Student: The target is a Cof-type HAD-IIB family hydrolase from Bacteroidota, possibly one domain of the full protein, and the binder is a nanobody.
Target sequence: MIKAIFFDVDGTLLSFRTHRVPDSAVEALQRAREKGVKLFIASGRRKADIDQAHLPDVFDGYVTLNGSRCFLSDGTVVFERFIDREDIETLVAWQQTSQAFPCALVTQEKLHLNFTDENVALLGRQLNLEMPPADDLQEWIAVARSGVSQMLWFISPQQQAEVMAHFSHCRMVRWSPLFGDVIPESAGKDVGIARMVNYLGIRMEDTMAFGDGGNDIAMLHAVGTGVAMGNAAPEVRRAADFVTTPVDEDGIALAFEHFDLL
Starting nanobody, the first template: QVQLVESGGGLVQAGGSLRLSCAASGITFDINDMAWYRQDPGKQRALVARITIRGRAKYDDSVKGRFTISRDNAKNTVHLQMNSLKPEDTAVYYCNAFLAFERRHYWGQGTQVTVSS

Structure prediction before any mutation:
Amino acid sequence: MIKAIFFDVDGTLLSFRTHRVPDSAVEALQRAREKGVKLFIASGRRKADIDQAHLPDVFDGYVTLNGSRCFLSDGTVVFERFIDREDIETLVAWQQTSQAFPCALVTQEKLHLNFTDENVALLGRQLNLEMPPADDLQEWIAVARSGVSQMLWFISPQQQAEVMAHFSHCRMVRWSPLFGDVIPESAGKDVGIARMVNYLGIRMEDTMAFGDGGNDIAMLHAVGTGVAMGNAAPEVRRAADFVTTPVDEDGIALAFEHFDLL
Amino acid sequence: QVQLVESGGGLVQAGGSLRLSCAASGITFDINDMAWYRQDPGKQRALVARITIRGRAKYDDSVKGRFTISRDNAKNTVHLQMNSLKPEDTAVYYCNAFLAFERRHYWGQGTQVTVSS
């Protein structure tokens, strides 16, 4: 029996086309909650950005920053990790060379960019978010050194292996060709979910998750029932137990009906 | 066009084994659950076993411990290993695949399994 369900936001609950949660998904979430199912967000976004999506008020907790910060709706922090100082210093040195790339540091207040380009602007449009102006480099360095749990590195998939080879204790998870999310090696959506369900006394085999991006693959493998959205890439779909229809074609509701959660 | 083709049925003595195979062709969208059903004369098809994309299986209670379902997603095939066969396992066995994009189940033509005492 499914006791807890975890949802990615972008491309899973929210349409990239409409920037809204489909009405069929809202109704499905409400009906599953009425049956006593616990509902959770599992996102690369920070909580403030999740709140801008105006999601229905049905969620019991949040696995945020790709699992680097996990908390319950009452504010209880279940798990948090920061990127290692060694990797921060490697990054700071790197970003002072001619090989610098756009990098956003995620803080409670905002994203801090070292500089912007057309790919940064495109991501803002894709997510319906206003991207901040760049900090001056010394301010950006100070923020990096203050401690961060996630960064966005605007490097291509082809650059990823070479760049990441210079860093020891962080890893990149990717759902976009424009950038990757960088998190502590000891973090991840799968890790955050495991910490959350362990805290709640729920077995992993009694969990379900919905995702569409490369940063969801580990989550889909880890949960009892992994569901990939129809808009997901092939490698994401292969990680799932069930491939539902796209977000814009009632994919969450179809999966809920299939698994008798309505 | 999506087509399911079963093979491996036949006549076998009680206590024996058979392995059913089903290959799907004409696939445009992901195949979700694959399953084996069986049909006794004059009755509706009944689920025997089903298996998810990544290999999680469920079985009817009457076949647990005797039957094993497996799938090969690279080949779009599903198999049913039937051991310790009993006369009451005699039926036409049908392969089934569910495609969520079409909201449609596809069925094979069926393969006869006959278990003699």
Structures and binding outcomes alike are computed; no laboratory measurement supports them. Residues are counted straight along each chain, not by an antibody scheme. The first step is N32->P/F101->I, in CDR1 and CDR3. What happens?

Tutor: Predicted binding is reduced, so the template stays as it is. In the template, the binder's N32 lies against the target's F242 and V243, and its side chain hydrogen-bonds to the backbone of V243. F101 rests on G230 and P246. With both substitutions, the model can't place the binder reliably. Proline's side chain has no hydrogen-bonding group, so losing the V243 bond is a likely part of the problem, but I101 changes too and the two can't be separated.

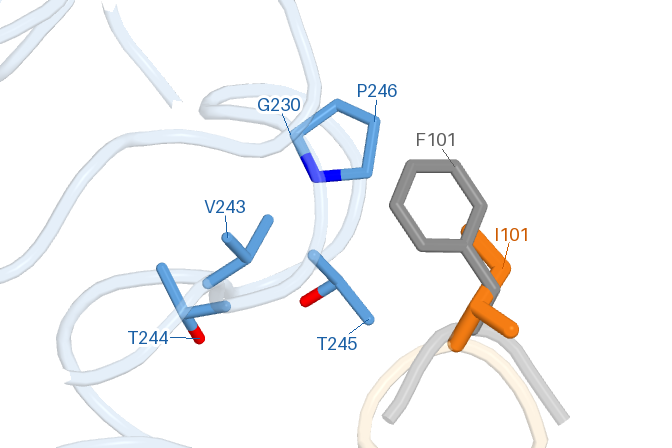
Close-up of F101->I near the target's G230, V243, T244, T245 and P246, with the old side chain in gray, the new one in orange and the target's residues in blue. Here and below, any dashes link polar atoms that lie close in one sampled model; the text goes by what most predictions agree on, which may be fewer bonds.

Student: The next step is R56->S/R103->S, one arginine in CDR2 and one in CDR3. How does that fare?

Tutor: The modelled interaction gets weaker, and neither substitution is kept. R56 forms a salt bridge with the target's D241, bonds to the backbones of V223 and G224, and covers G224. R103 leans on L254. The serine version has no dependable modelled position. Serine is short and uncharged, so it can't replace the salt bridge to D241, which probably matters here. The share owed to R103 stays unknown.

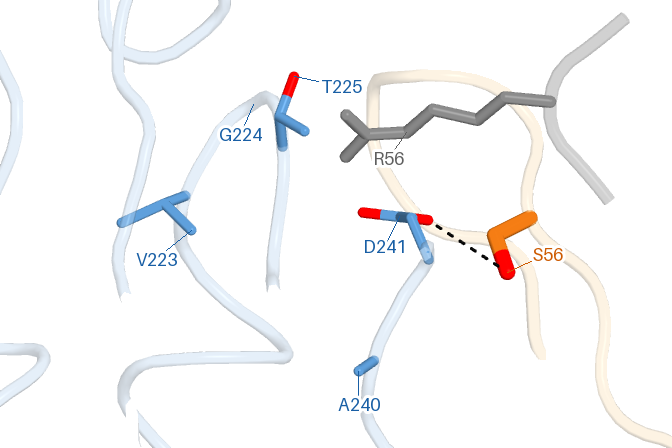
Close-up of R56->S, with the target's V223, G224, T225, A240 and D241.

Student: Now T52->S/F101->N, in CDR2 and CDR3. Does the template change?

Tutor: It does: predicted binding is improved, and both substitutions are carried forward. S52 keeps what T52 had, a hydrogen bond to the target's D241 and close contact with it. N101 gives up F101's contacts with G230 and P246 and only grazes T245. Nearby, R56 gains a bond to the backbone of H221 but no longer lies against G224. These contacts don't explain the gain. They suggest only that the aromatic ring at 101 is dispensable in this pairing.

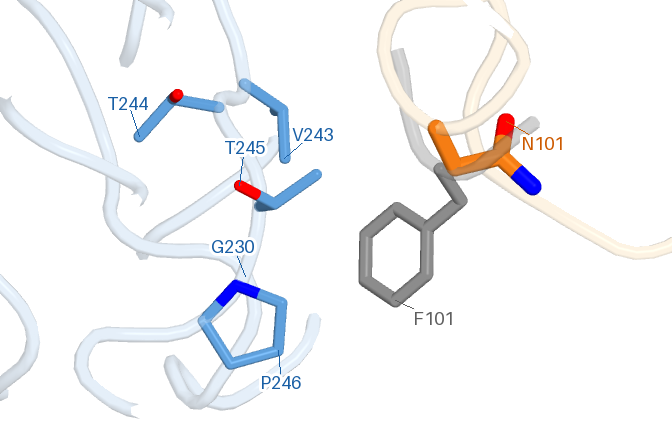
Close-up of F101->N, with the target's G230, V243, T244, T245 and P246.

Student: On that template, the step is I53->R/A100->E, again CDR2 plus CDR3. What is the result?

Tutor: The modelled interaction gets stronger, and R53 and E100 join the template. I53 already covers the target's D241, F242 and V243, and its backbone pairs with that of D241. R53 keeps all of this, adds contact with A240, and bonds through its side chain to the backbone of R237. Arginine's longer, polar side chain probably makes that extra bond possible. E100 now sits firmly against V243, where A100 made only marginal contacts. R50 also reaches F259 and K58 bonds to the backbone of E205, while R54 loses its bonds to the backbones of L220 and H221. Credit belongs to the pair.

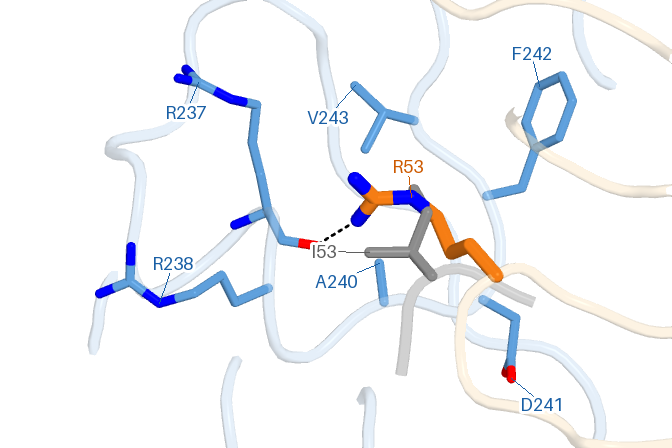
Close-up of I53->R, with the target's R237, R238, A240, D241, F242 and V243.

Student: What about R54->S/R103->V, in CDR2 and CDR3?

Tutor: Predicted binding is greatly reduced, and the template is unchanged. R54 covers the target's H221, A239 and A240 and bonds to the backbone of A239. R103 bonds to the backbone of E249 and touches L254. With S54 and V103, the model no longer finds a trustworthy arrangement. Serine is much smaller than arginine, so it probably covers less of the surface around the two alanines. V103 may contribute as well.

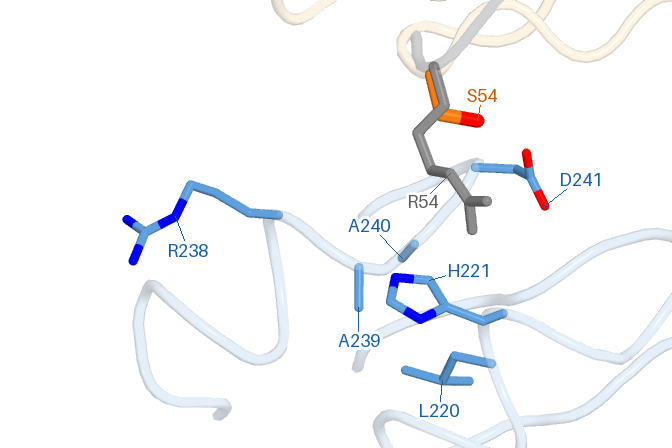
Close-up of R54->S, the variant laid onto the earlier design's pose, with the target's L220, H221, R238, A239, A240 and D241.

Student: Position 54 comes up again in F29->S/R54->I, this time with a CDR1 residue. How does this one turn out?

Tutor: Predicted binding is improved, and S29 and I54 enter the template. Neither F29 nor S29 holds a lasting contact with the target. I54 loses R54's bond to the A239 backbone and its contact with H221, but it lies against A239, A240 and D241. An uncharged, nonpolar side chain probably suits the two alanines. Around it, R50 bonds to H258, K58 settles on G224, and R56 exchanges its bond to the G224 backbone for one to L220's. The contacts point to I54, though S29 hasn't been tested alone.

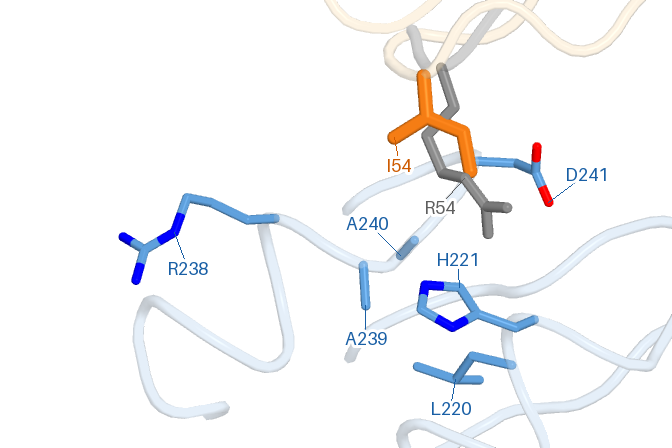
Close-up of R54->I, with the target's L220, H221, R238, A239, A240 and D241.

Student: Next is D33->G/I54->V, in CDR1 and CDR2. What does the model say?

Tutor: The modelled interaction becomes far weaker, and the template stands. D33 hydrogen-bonds to the target's H258 and rests against it; G33 makes no lasting contact. The whole binder also takes up a different pose, with V54 against D190, V191, A194 and A222 instead of A239, A240 and D241. Glycine has no side chain to bond H258, which may help explain the loss of the original pose. V54 can't be judged separately.

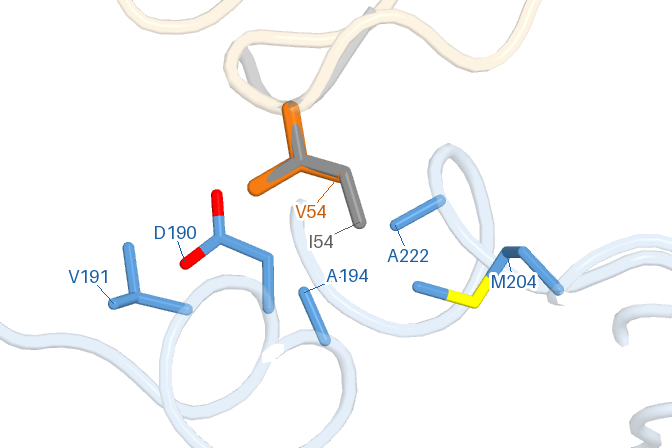
Close-up of I54->V, the old binder laid onto the new pose, with the target's D190, V191, A194, M204 and A222.

Student: And R53->L/E100->A, in CDR2 and CDR3?

Tutor: Predicted binding is reduced, so R53 and E100 remain. L53 keeps the backbone pairing with the target's D241 and still covers D241, F242 and V243. It loses the bond to the R237 backbone and the contact with A240. Leucine's side chain can't hydrogen-bond, so the lost R237 bond is a plausible cause. A100 also gives up E100's firm contact with V243, and R50, K58 and R103 each lose a contact, so the blame is shared.

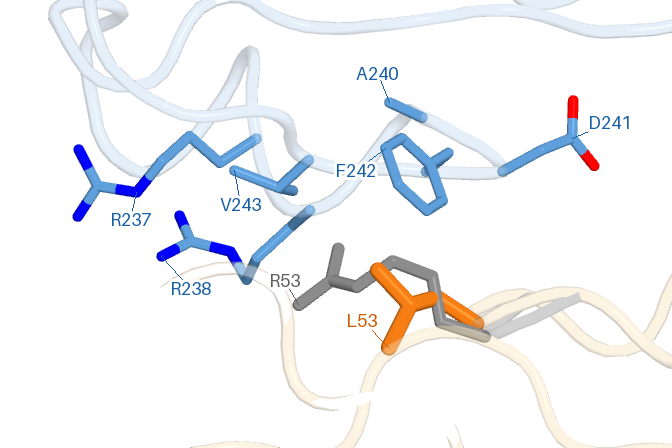
Close-up of R53->L, with the target's R237, R238, A240, D241, F242 and V243.

Student: The step now is N32->R/F98->T, in CDR1 and CDR3. What follows?

Tutor: Predicted binding falls sharply, and neither substitution is kept. N32 has the same contacts with F242 and V243 as at the start, and F98 covers the target's F242, L254 and H258. The variant has no reliable modelled placement. Threonine is smaller than phenylalanine and has no aromatic ring, so it probably covers this patch poorly. R32 could be equally responsible.

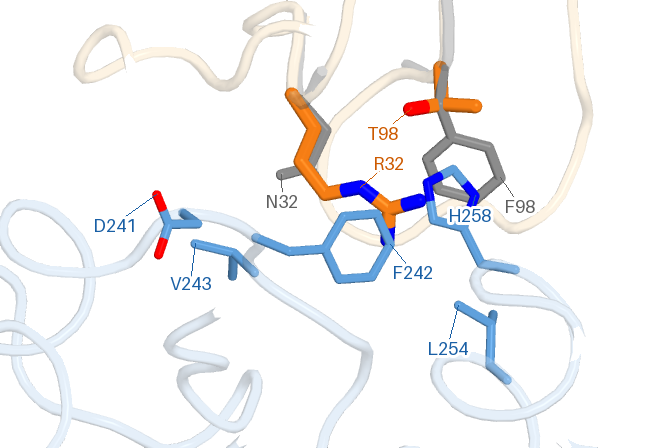
Close-up of N32->R/F98->T, the variant laid onto the earlier design's pose, with the target's D241, F242, V243, L254 and H258.

Student: Both arginines from the second step return in R56->N/R103->F. What is the outcome?

Tutor: The modelled interaction is much weaker, and the template holds. R56 now bonds to the backbones of L220, H221 and V223 and keeps its salt bridge with the target's D241. R103 has a salt bridge with E249 and contacts T245 and L254. In the variant the binder shifts: N56 lies on A222, and F103 is only loosely near G214 and E235. Neither new side chain is charged, so both salt bridges are lost, a likely reason for the drop.

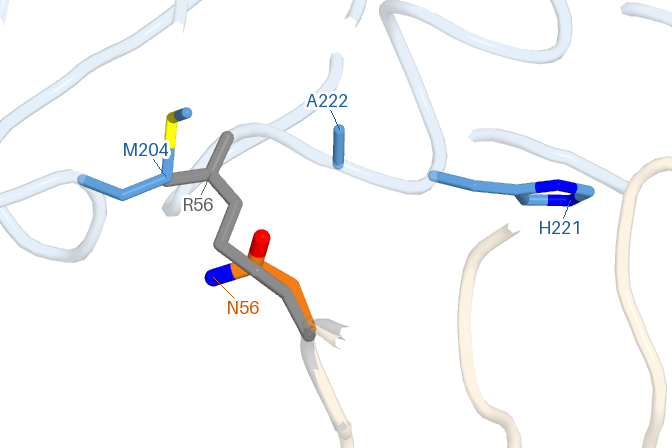
Close-up of R56->N, the old binder laid onto the new pose, with the target's M204, H221 and A222.

Student: Then comes R53->A/R56->Q, both in CDR2. Does the template move?

Tutor: No, predicted binding is greatly reduced. R53 holds the R237 backbone and covers A240 through V243, while R56 holds D241 and three backbones nearby. With A53 and Q56, the model can't settle on a pose. Glutamine is polar but uncharged, so it can't form the salt bridge with the target's D241. That probably hurts, as may the loss of R53's long side chain.

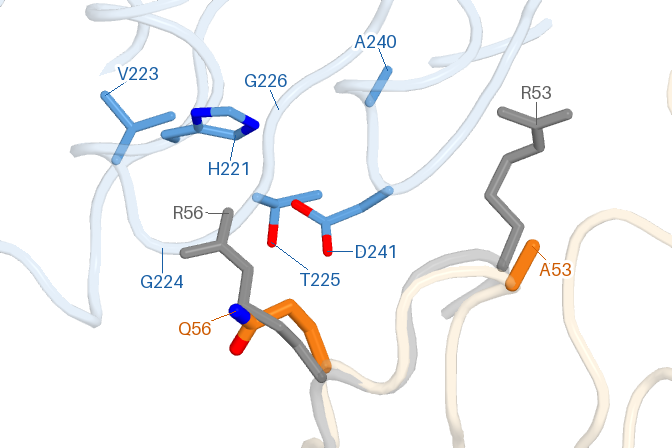
Close-up of R53->A/R56->Q, the variant laid onto the earlier design's pose, with the target's H221, V223, G224, T225, G226, A240 and D241.

Student: I54->R/E100->A puts earlier residues back at both positions. What does that do?

Tutor: The modelled interaction gets far weaker, and I54 and E100 stay. Yet R54 looks well connected: it touches H221, A239, A240 and D241, bonds to the A239 backbone and forms a salt bridge with D241. A100 moves from V243 to the target's T244. R50 loses H258 and F259, and R53 loses A240, but D30, R56 and R103 each gain a bond. The contacts alone don't explain so large a drop. A longer list of contacts does not guarantee a better prediction.

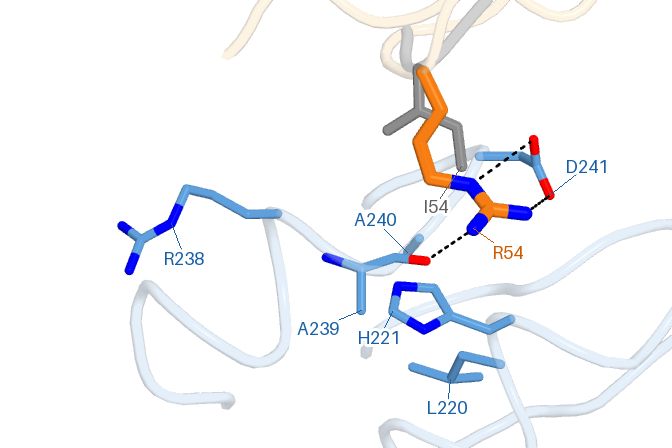
Close-up of I54->R, with the target's L220, H221, R238, A239, A240 and D241.

Student: Next, R56->T/K58->L, both in CDR2. How does it compare with the template?

Tutor: Much worse: predicted binding drops steeply, and nothing is carried forward. K58 bonds to the backbone of the target's E205 and rests on G224. In the variant the binder adopts another pose, where T56 has no lasting contact and L58 sits against A93 and W94. Threonine is short and uncharged, so the D241 salt bridge is lost, which is a likely contributor. L58 also can't make K58's hydrogen bond.

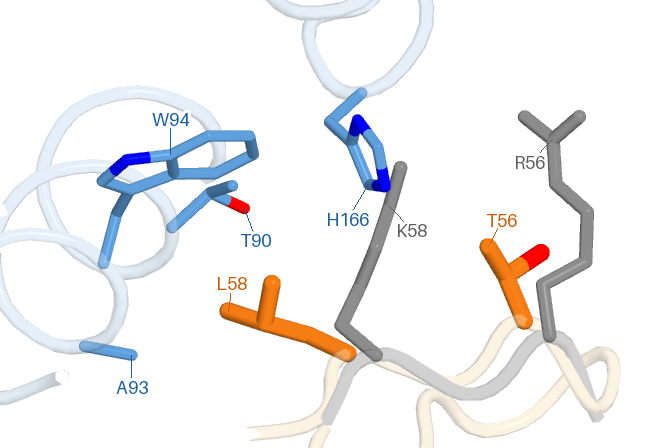
Close-up of R56->T/K58->L, the old binder laid onto the new pose, with the target's T90, A93, W94 and H166.

Student: What does S52->Y/F98->W do, with larger side chains in CDR2 and CDR3?

Tutor: It makes the modelled interaction far weaker, so S52 and F98 remain. W98 touches the same target residues as F98: F242, L254 and H258. Y52 swaps its hydrogen bond from D241 to T225 and reaches T225, D241 and F259. Meanwhile R53 loses its backbone pairing with D241 and its contacts with A240 and F242. Tyrosine's bulk probably disturbs this stretch of CDR2, though W98 can't be cleared.

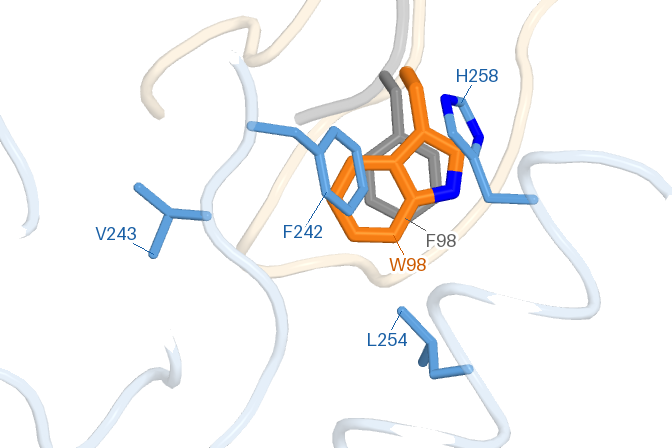
Close-up of F98->W, with the target's F242, V243, L254 and H258.

Student: And I54->A/R56->I, again within CDR2?

Tutor: Predicted binding is greatly reduced, and the template is kept. The binder moves to a different pose: A54 only skims D190 and V191, and I56 rests on D190 and A222. Isoleucine has no charge, so the salt bridge between R56 and the target's D241 is gone, a probable cause. Alanine is also smaller than I54, so either substitution could matter.

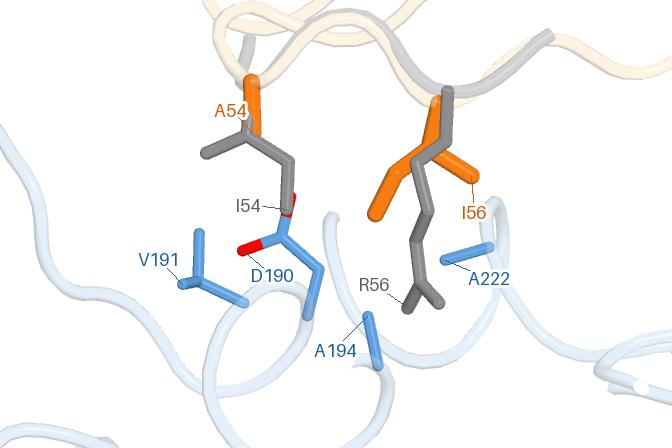
Close-up of I54->A/R56->I, the old binder laid onto the new pose, with the target's D190, V191, A194 and A222.

Student: Which design is the overall best, then?

Tutor: The template set by F29->S/R54->I, which also carries T52->S, I53->R, A100->E and F101->N. Its predicted binding is far better than the starting design's.
Final nanobody: QVQLVESGGGLVQAGGSLRLSCAASGITSDINDMAWYRQDPGKQRALVARISRIGRAKYDDSVKGRFTISRDNAKNTVHLQMNSLKPEDTAVYYCNAFLENERRHYWGQGTQVTVSS

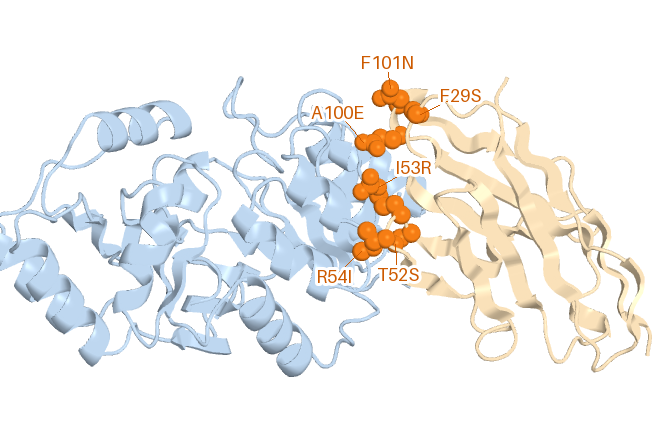
The whole final complex, with the target in pale blue, the binder in pale orange and the side chains that differ from the start as orange spheres.

Student: What does this target want from a binder?

Tutor: Above all, the predictions favor a long, positively charged side chain at 56, facing the target's D241 and the backbones around L220 to V223. Serine, asparagine, glutamine, threonine and isoleucine all accompany weaker predictions there, though always with a second substitution.

Next to it, 52 favors a small hydroxyl side chain on D241, and tyrosine is best avoided. At 53, arginine looks better than isoleucine, leucine or alanine. At 54, isoleucine against A239 and A240 is favored over arginine, serine, valine or alanine. K58, near E205, is worth keeping.

In CDR1, the predictions favor N32 beside F242 and V243, and D33 at H258. In CDR3, they favor phenylalanine at 98 over threonine or tryptophan, glutamate at 100 over alanine, and arginine at 103, near E249 and L254. Position 101 needs no aromatic ring. Every step joins two substitutions, so each of these preferences is a lead to test alone, not a settled rule.